An isoleucine on a strand near the C-terminus of Protein ROT1, from Ustilaginomycotina, lies at the center of the site for a 70-residue minibinder. Its backbone pairs with the binder's first strand, while the binder's second helix covers its side chain.

The target sequence is: MLRLASLLLAAASLLASVSAQTQYGIGMPNNVTSLAGTWSTGAGHVLTGLNFYDPVNNSFIYPKTAGQSYSFTDDGYWEQALYLYNTNPAKPNCVSAQLIWQHGTYLLNSNNTLTLNIFKGDGRQQISDRCAENSNYIQSYDQVENMNGFVIHLDTHYNSPAYSLQLYEFDGSLKPLMFQRFNPPQMLPTQPLHEEIIGELNSS

The binder starts as: GRYIRARFSKEEAKNIFLDLADKYGFTKDDYKTNQERTKEGGIDYIIVFLPDIDREVFHRAKREFEEIAQ

Computed backbone of the complex, before any changes:
């Protein structure tokens, strides 16, 4: 009785594992060949690469307008450039801005979802707020991103054919639509940028 | 990694490392300095060395720093 019950429980566990692997993300089935390229919103003022984040000076170069950009390589690397700002209608001089740069490896899962892993320690954000005492500072940024699906279409952008990329956030909500700007992608190096050395004085 | 980012929680430690960098022949063309805000609201002091620096010389400077830091 107990030995037979143990075998049945083991078999049920294996069957549950197999069934869990069949769930599909948004946009399945997907006939698109590749995520590869540099993608950006709007007029393409936010773009991944050295014209957005300078790893030598540890500084951002402000784009003309807010937006976002993702780059993907065919061999599993990604980069993100994000520029957002918020205005306060009641206090129009109180503009806050956030710039984000990060990169890493990605996995396109068999269910059309994306796992965007990071090179920990490389990502940076700049935060500024004209009405806050602590304004315009740089800080590390380490945020794995998970997309619940993606869709690529051949669309029209400014009266020209262009591939569009729709990413779906982990909860299924839509990210802003992006258009392909470059292929091959324009991005910073696809390896970890920094070797980190920690310098401490002995406090004794 | 291609760049070396040296991070110091105290400005005194960063300044000691800069003095060692000068002693070992590094110039202002070999590195840049900056600061970052920590998640706790403090300040980290950063030196970023360019990828083409002499790594053996860098490691000699680092070893001397570690002896001073004891």
């Amino acid at each position: 009785m107990l030995r037979l019950a143990s075998l049945l429980l083991a078999a049920a566990s294996l069957l549950a594992s197999v069934s869990a692997q069949t769930q599909y993300g948004i946009g399945m089935p997907n006939n698109v060949t590749s995520l590869a390229g540099t993608w950006s919103t709007g007029a393409g003022h936010v773009l991944t690469g050295l014209n957005f984040y300078d790893p030598v000076n540890n500084s951002f170069i402000y784009p003309k307008t807010a937006g976002q950009s993702y780059s993907f390589t065919d061999d599993g690397y990604w980069e993100q450039a994000l520029y957002l700002y918020n205005t306060n209608p009641a206090k129009p001089n109180c503009v806050s801005a956030q710039l984000i740069w990060q990169h890493g490896t990605y996995l396109l899962n068999s269910n059309n979802t994306l796992t965007l892993n990071i090179f920990k320690g490389d990502g940076r954000q700049q935060i500024s707020d004209r009405c806050a005492e602590n304004s315009n500072y740089i800080q590390s940024y380490d945020q794995v991103e998970n997309m619940n699906g993606f869709v690529i279409h051949l669309d029209t952008h400014y009266n020209s054919p262009a591939y569009s990329l729709q990413l779906y956030e982990f909860d299924g909500s839509l990210k802003p639509l992006m258009f392909q700007r470059f292929n091959p992608p324009q991005m910073l190096p696809t390896q970890p940028l920094h070797e980190e050395i920690i310098g401490e004085l002995n406090s004794s | 990694g291609r760049y070396i980012r040296a991070r110091f929680s105290k400005e005194e430690a960063k300044n000691i490392f800069l003095d060692l960098a000068d002693k070992y022949g590094f110039t202002k063309d070999d590195y840049k300095t900056n600061q970052e805000r920590t998640k706790e609201g403090g300040i980290d002091y950063i030196i970023v060395f360019l990828p083409d620096i002499d790594r053996e010389v860098f490691h000699r400077a680092k070893r001397e720093f570690e002896e001073i830091a004891q």

The structures and binding effects described here are all computed, and none has been tested experimentally.

That isoleucine is the target's Ile197. Farther along, the target's Leu201 meets both binder helices, while the binder's second strand reaches target loops around Val56 and Tyr137. Each mutant is built on the running best, and residues belong to the binder unless assigned to the target.

If phenylalanine 8 to isoleucine and lysine 32 to arginine are made together, binding is likely to be far poorer. Phe8, on the first strand, rests against the target's Gly199, and Lys32, on the second, against its Val56. The mutant cannot be placed reliably on the target, so its contacts are unknown, and neither substitution can be singled out.

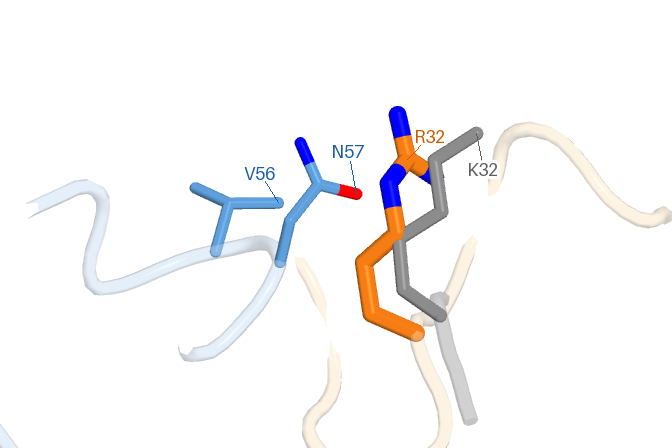
Lysine 32 to arginine, overlaid on the earlier pose, with the old side chain gray, the new one orange and target Val56 and Asn57 blue. Dashes in these pictures mark polar contacts in a single prediction; some don't hold up in repeat predictions, and the text doesn't count them.

Per the model, binding after glutamate 36 to threonine and lysine 39 to threonine moves sharply downward. Glu36, on the second strand, forms a hydrogen bond with target Asn58 and a salt bridge with target Arg124, whereas loop residue Lys39 only grazes target Gln139. No dependable complex emerges. Losing glutamate's charge and reach is a plausible cause, though not an isolated one.

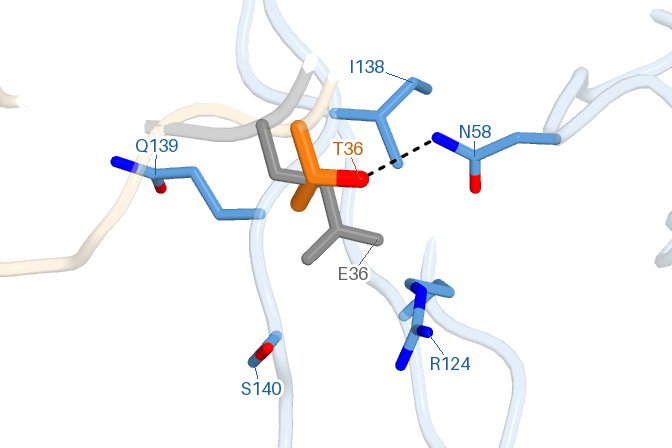
Glutamate 36 to threonine, beside target Asn58, Arg124 and Ile138.

If we introduce alanine 13 to glycine, we can expect tighter binding. Ala13, in the first helix, sits against target Leu201. Removing its methyl group leaves only a faint contact, and Glu36 also loses touch with target Ile138. These contacts do not explain the gain, especially as glycine usually destabilizes helices. The mutant becomes the running best.

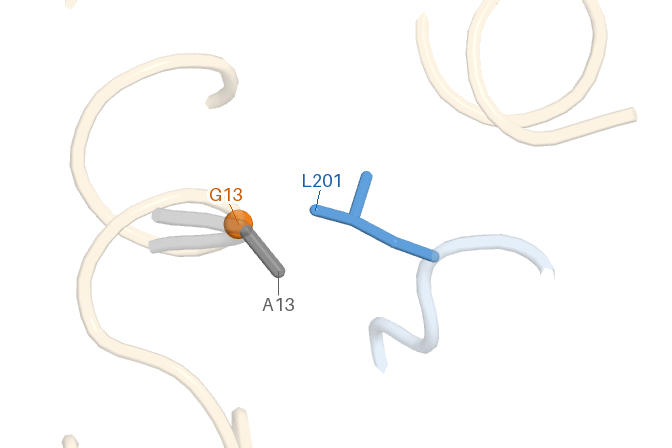
Alanine 13 to glycine, next to target Leu201.

The arginine 2 to threonine mutant's predicted binding parallels the running best. Arg2, in the opening loop, hydrogen-bonds to the target backbone at Pro192 and His194. The shorter threonine merely brushes that stretch, suggesting that these bonds add little, perhaps because water can replace them. Arg2 stays.

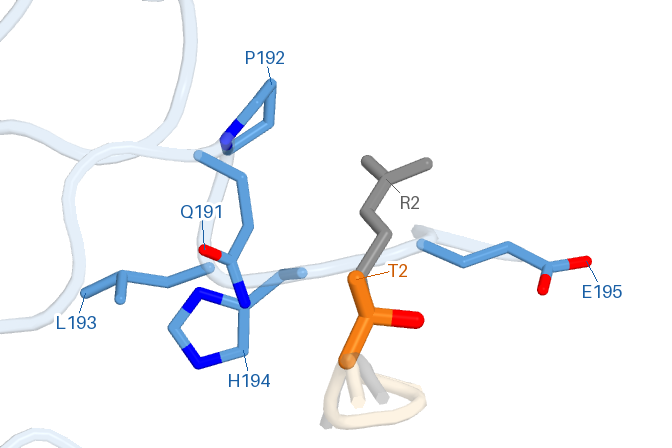
Arginine 2 to threonine, along the target from Gln191 to Glu195.

The binder with lysine 62 to tryptophan should bind more avidly than the running best. From the second helix, lysine contacts only target Ile197, but tryptophan spreads across the target's Ile197, Ile198 and Gly199. The broad indole ring probably buries more nonpolar surface, outweighing some packing lost by the binder's first strand. Trp62 is carried forward with Gly13.

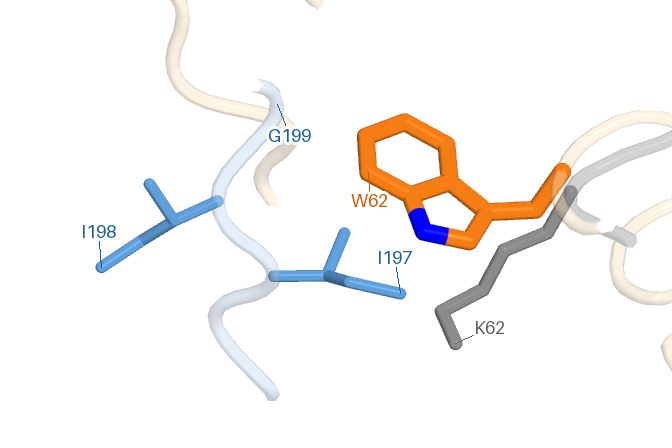
Lysine 62 to tryptophan, with target Ile197, Ile198 and Gly199.

If lysine 10 to arginine is made, binding is likely to be comparable. Either side chain reaches from the loop before the first helix to hydrogen-bond with the backbone of target Leu201. Arginine adds some packing there, but with the charge and bond preserved, this apparently matters little. Lys10 is retained.

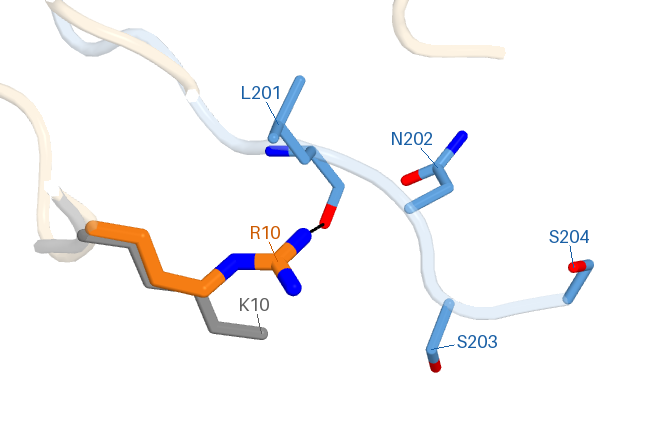
Lysine 10 to arginine, near the target's tail from Leu201 to Ser204.

Per the model, binding after glutamate 36 to glutamine and alanine 69 to methionine drops far below the running best. Glutamine keeps the hydrogen bond to target Asn58 but, being neutral, loses the salt bridge with target Arg124. At the end of the second helix, methionine gives up alanine's packing against target Leu201 and scarcely reaches target Asn202. Either loss could contribute.

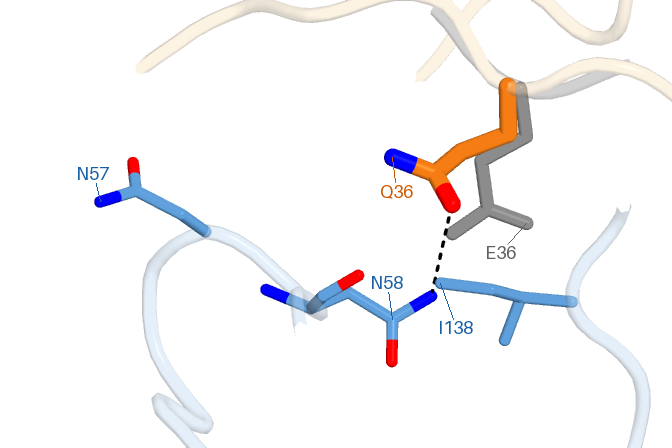
Glutamate 36 to glutamine near target Asn57, Asn58 and Ile138, with the old binder overlaid on the new pose.

If we introduce tyrosine 3 to arginine and glutamate 36 to tyrosine, we can expect much looser binding. Tyr3, on the first strand, lies against the target's Val56 and His194 and shares backbone hydrogen bonds with its Leu193 and Glu195. The mutant has no trustworthy bound position. A charge may suit that partly nonpolar patch poorly, and tyrosine cannot replace Glu36's salt bridge.

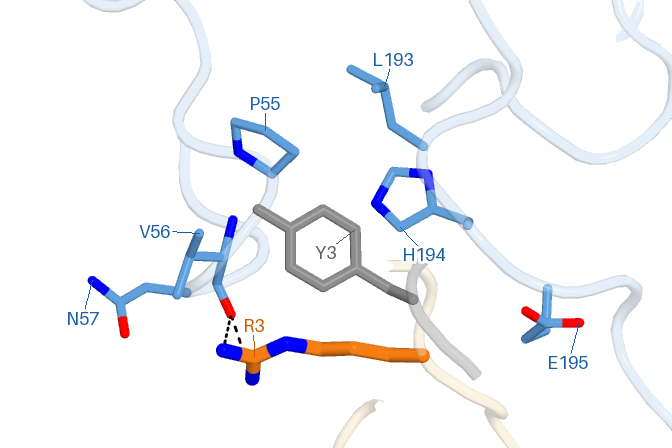
Tyrosine 3 to arginine, among target Pro55, Val56, Leu193 and His194.

The alanine 6 to valine mutant underperforms the running best in predicted binding. Both side chains, on the first strand, only skim target Ile197, and neighboring residues actually gain contacts, including a salt bridge from Arg5 to target Glu196. The contacts leave the decline unexplained, and Ala6 stays.

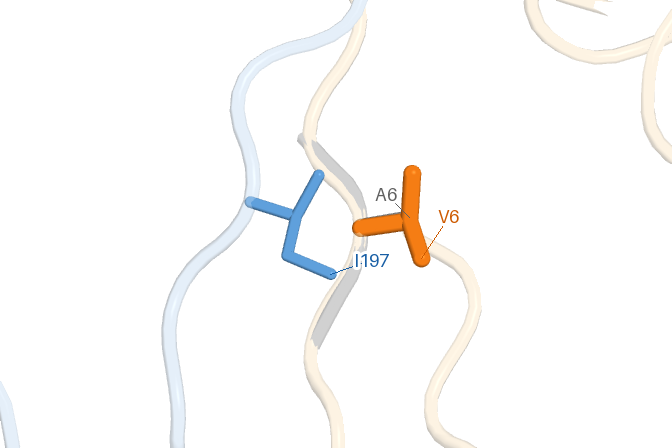
Alanine 6 to valine, beside target Ile197.

The binder with phenylalanine 8 to valine should bind far less avidly than the running best. Valine still meets target Gly199, so contact alone is evidently insufficient. Glycine leaves a hollow that a large ring may fill better than a short, branched side chain. That reading also fits the earlier mutant with isoleucine here.

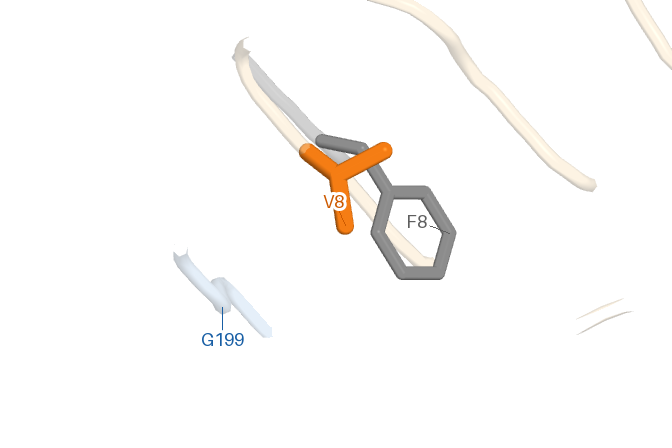
Phenylalanine 8 to valine, beside target Gly199.

If arginine 37 to methionine is made, binding is likely to be about the same. This second-strand position keeps its packing against target Tyr137 and its backbone hydrogen bond with target Ile138, losing only the contact with target Gln139. The positive charge seems dispensable, but the running best is unchanged.

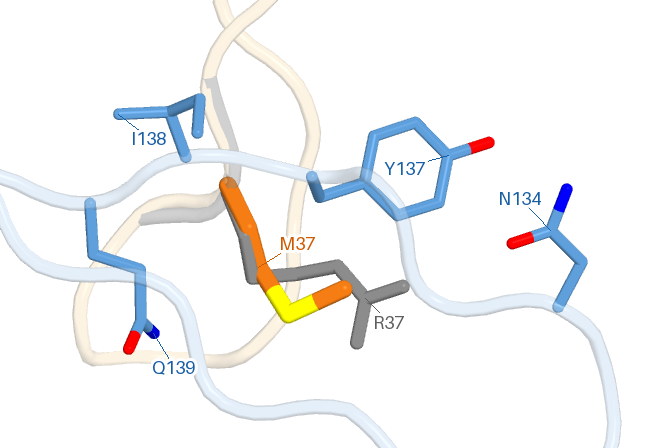
Arginine 37 to methionine, with target Tyr137, Ile138 and Gln139.

Per the model, binding after lysine 14 to arginine and phenylalanine 65 to tryptophan moves neither up nor down. Position 14, in the first helix, has no lasting contact with the target in either form. Phe65, in the second helix, already covers the target's Gly199 and Leu201, and tryptophan extends to its Glu200. Reaching that charged residue probably buries little extra nonpolar surface. Neither substitution is kept.

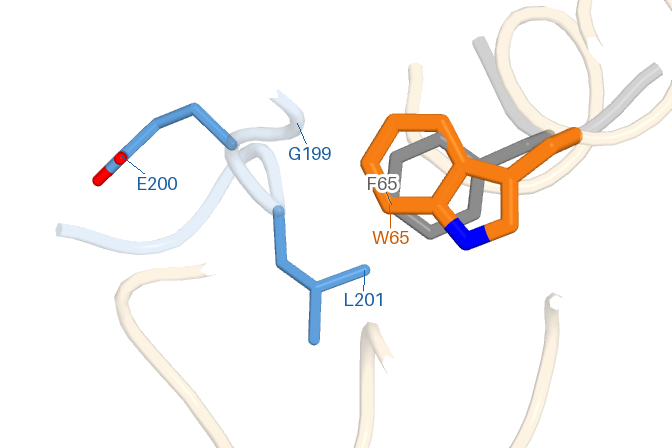
Phenylalanine 65 to tryptophan, with target Gly199, Glu200 and Leu201.

If we introduce tyrosine 3 to glutamate and serine 9 to methionine, the prediction is much looser binding. The pair replaces the ring against target Val56 with an acid and removes the loop hydroxyl that hydrogen-bonds to target Glu200. Both are plausible costs, but the mutant's placement is too uncertain to reveal new contacts.

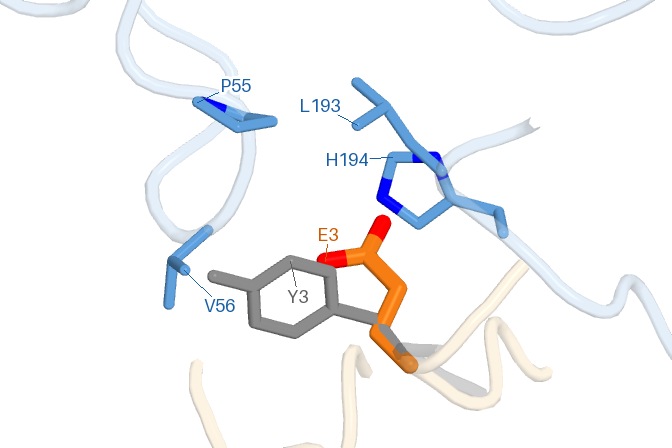
Tyrosine 3 to glutamate, overlaid on the earlier pose, near target Pro55, Val56, Leu193 and His194.

The mutant combining arginine 37 to glutamate with isoleucine 46 to valine outperforms the running best in predicted binding. Glu37 settles against target Asn136, replacing arginine's contacts with the target's Tyr137, Ile138 and Gln139. Position 46, on the third strand, makes no consistent target contact before or after, while Tyr3 trades target His194 for target Pro55. The binder may be seated a little differently, through either substitution. Both are carried forward.

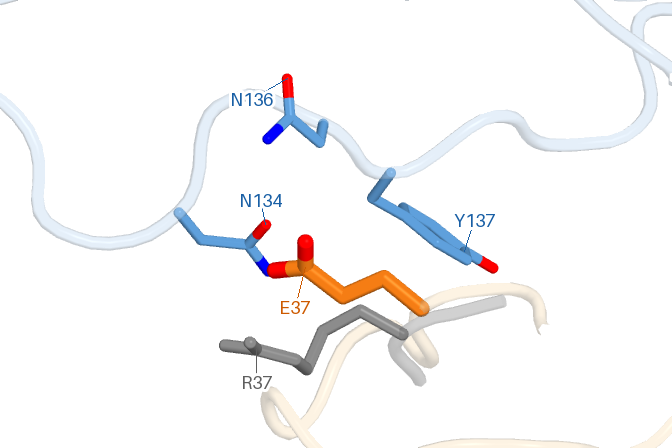
Arginine 37 to glutamate near target Asn134, Asn136 and Tyr137, with the old binder overlaid on the new pose.

The binder with glutamate 37 to threonine should bind less avidly than the running best. Threonine loses the packing against target Asn136 and only grazes target Tyr137. Since methionine earlier matched arginine, a long side chain may be what this position needs to reach the target loop. Glu37 stays.

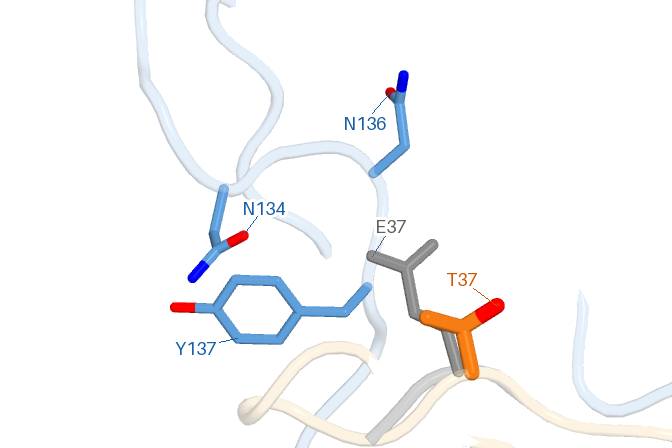
Glutamate 37 to threonine, with target Asn134, Asn136 and Tyr137.

If serine 9 to arginine is made, binding is likely to be far poorer. Ser9 now makes only light contact with target Gly199 and Glu200, and arginine forms no salt bridge with that glutamate. Meanwhile, Arg5 loses its salt bridge to target Glu196, and Arg7 approaches the similarly charged target Arg124. The bulky newcomer may therefore act indirectly, by disturbing the first strand.

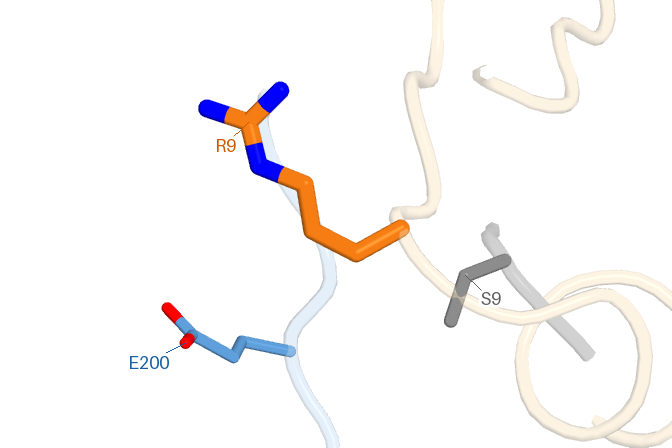
Serine 9 to arginine, near target Glu200.

Per the model, binding after tyrosine 3 to isoleucine and arginine 5 to lysine moves steeply downward. Backbone pairing survives, and isoleucine still meets the target's Pro55 and Val56, though it stops packing against its Leu193. Lysine gains a hydrogen bond to the backbone of target Pro55, but lacks arginine's salt bridge with target Glu196 and packing against target Asn58 and His194. Strand pairing seems to need side-chain support, although the two effects cannot be separated.

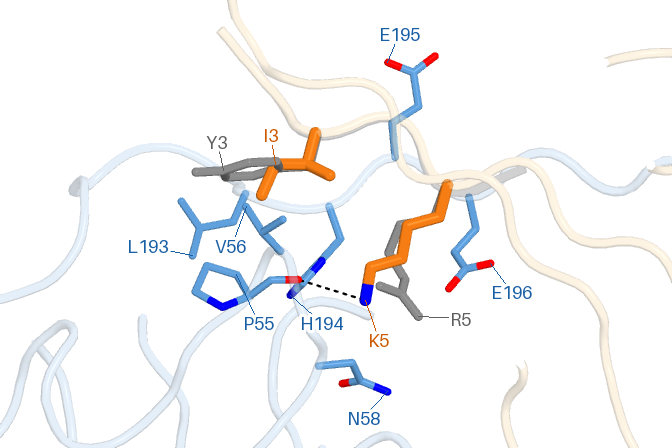
Tyrosine 3 to isoleucine and arginine 5 to lysine, with target Pro55, Val56, Leu193 and Glu196.

The overall best design carries Gly13, Glu37, Val46 and Trp62. It is predicted to bind far better than the starting binder, through a confidently modeled interface.

Its sequence is: GRYIRARFSKEEGKNIFLDLADKYGFTKDDYKTNQEETKEGGIDYVIVFLPDIDREVFHRAWREFEEIAQ

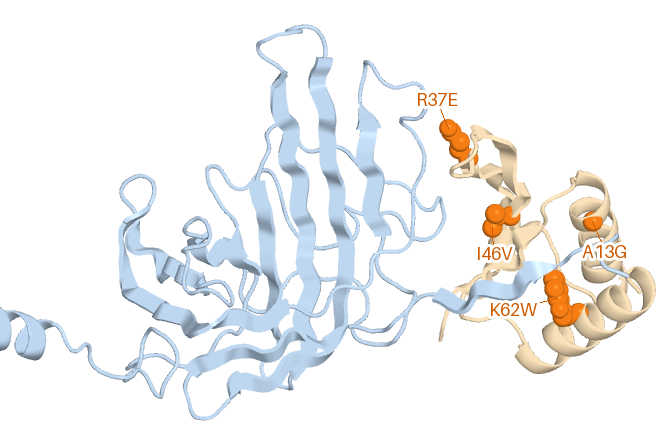
The whole final complex, with the target pale blue, the binder pale orange and the substituted side chains as orange spheres.

The predictions favor a binder whose first strand pairs with the target backbone from Leu193 to Gly199, supported by aromatic rings at positions 3 and 8 and by arginines at 5 and 7 facing target Glu196. On the second helix, they favor an aromatic surface of Phe58, Trp62 and Phe65 along the target from Ile197 to Leu201, with Arg55 opposite target Glu195. The second strand does best with glutamate at 36, bonding to target Asn58, and a long side chain at 37, preferably glutamate accompanied by Val46.

They also favor small residues at positions 6, 9 and 13, and argue against valine at 6 or 8, arginine at 9 and threonine at 37. Replacing Tyr3, Arg5 or Glu36 looks risky too, though that evidence comes only from paired substitutions.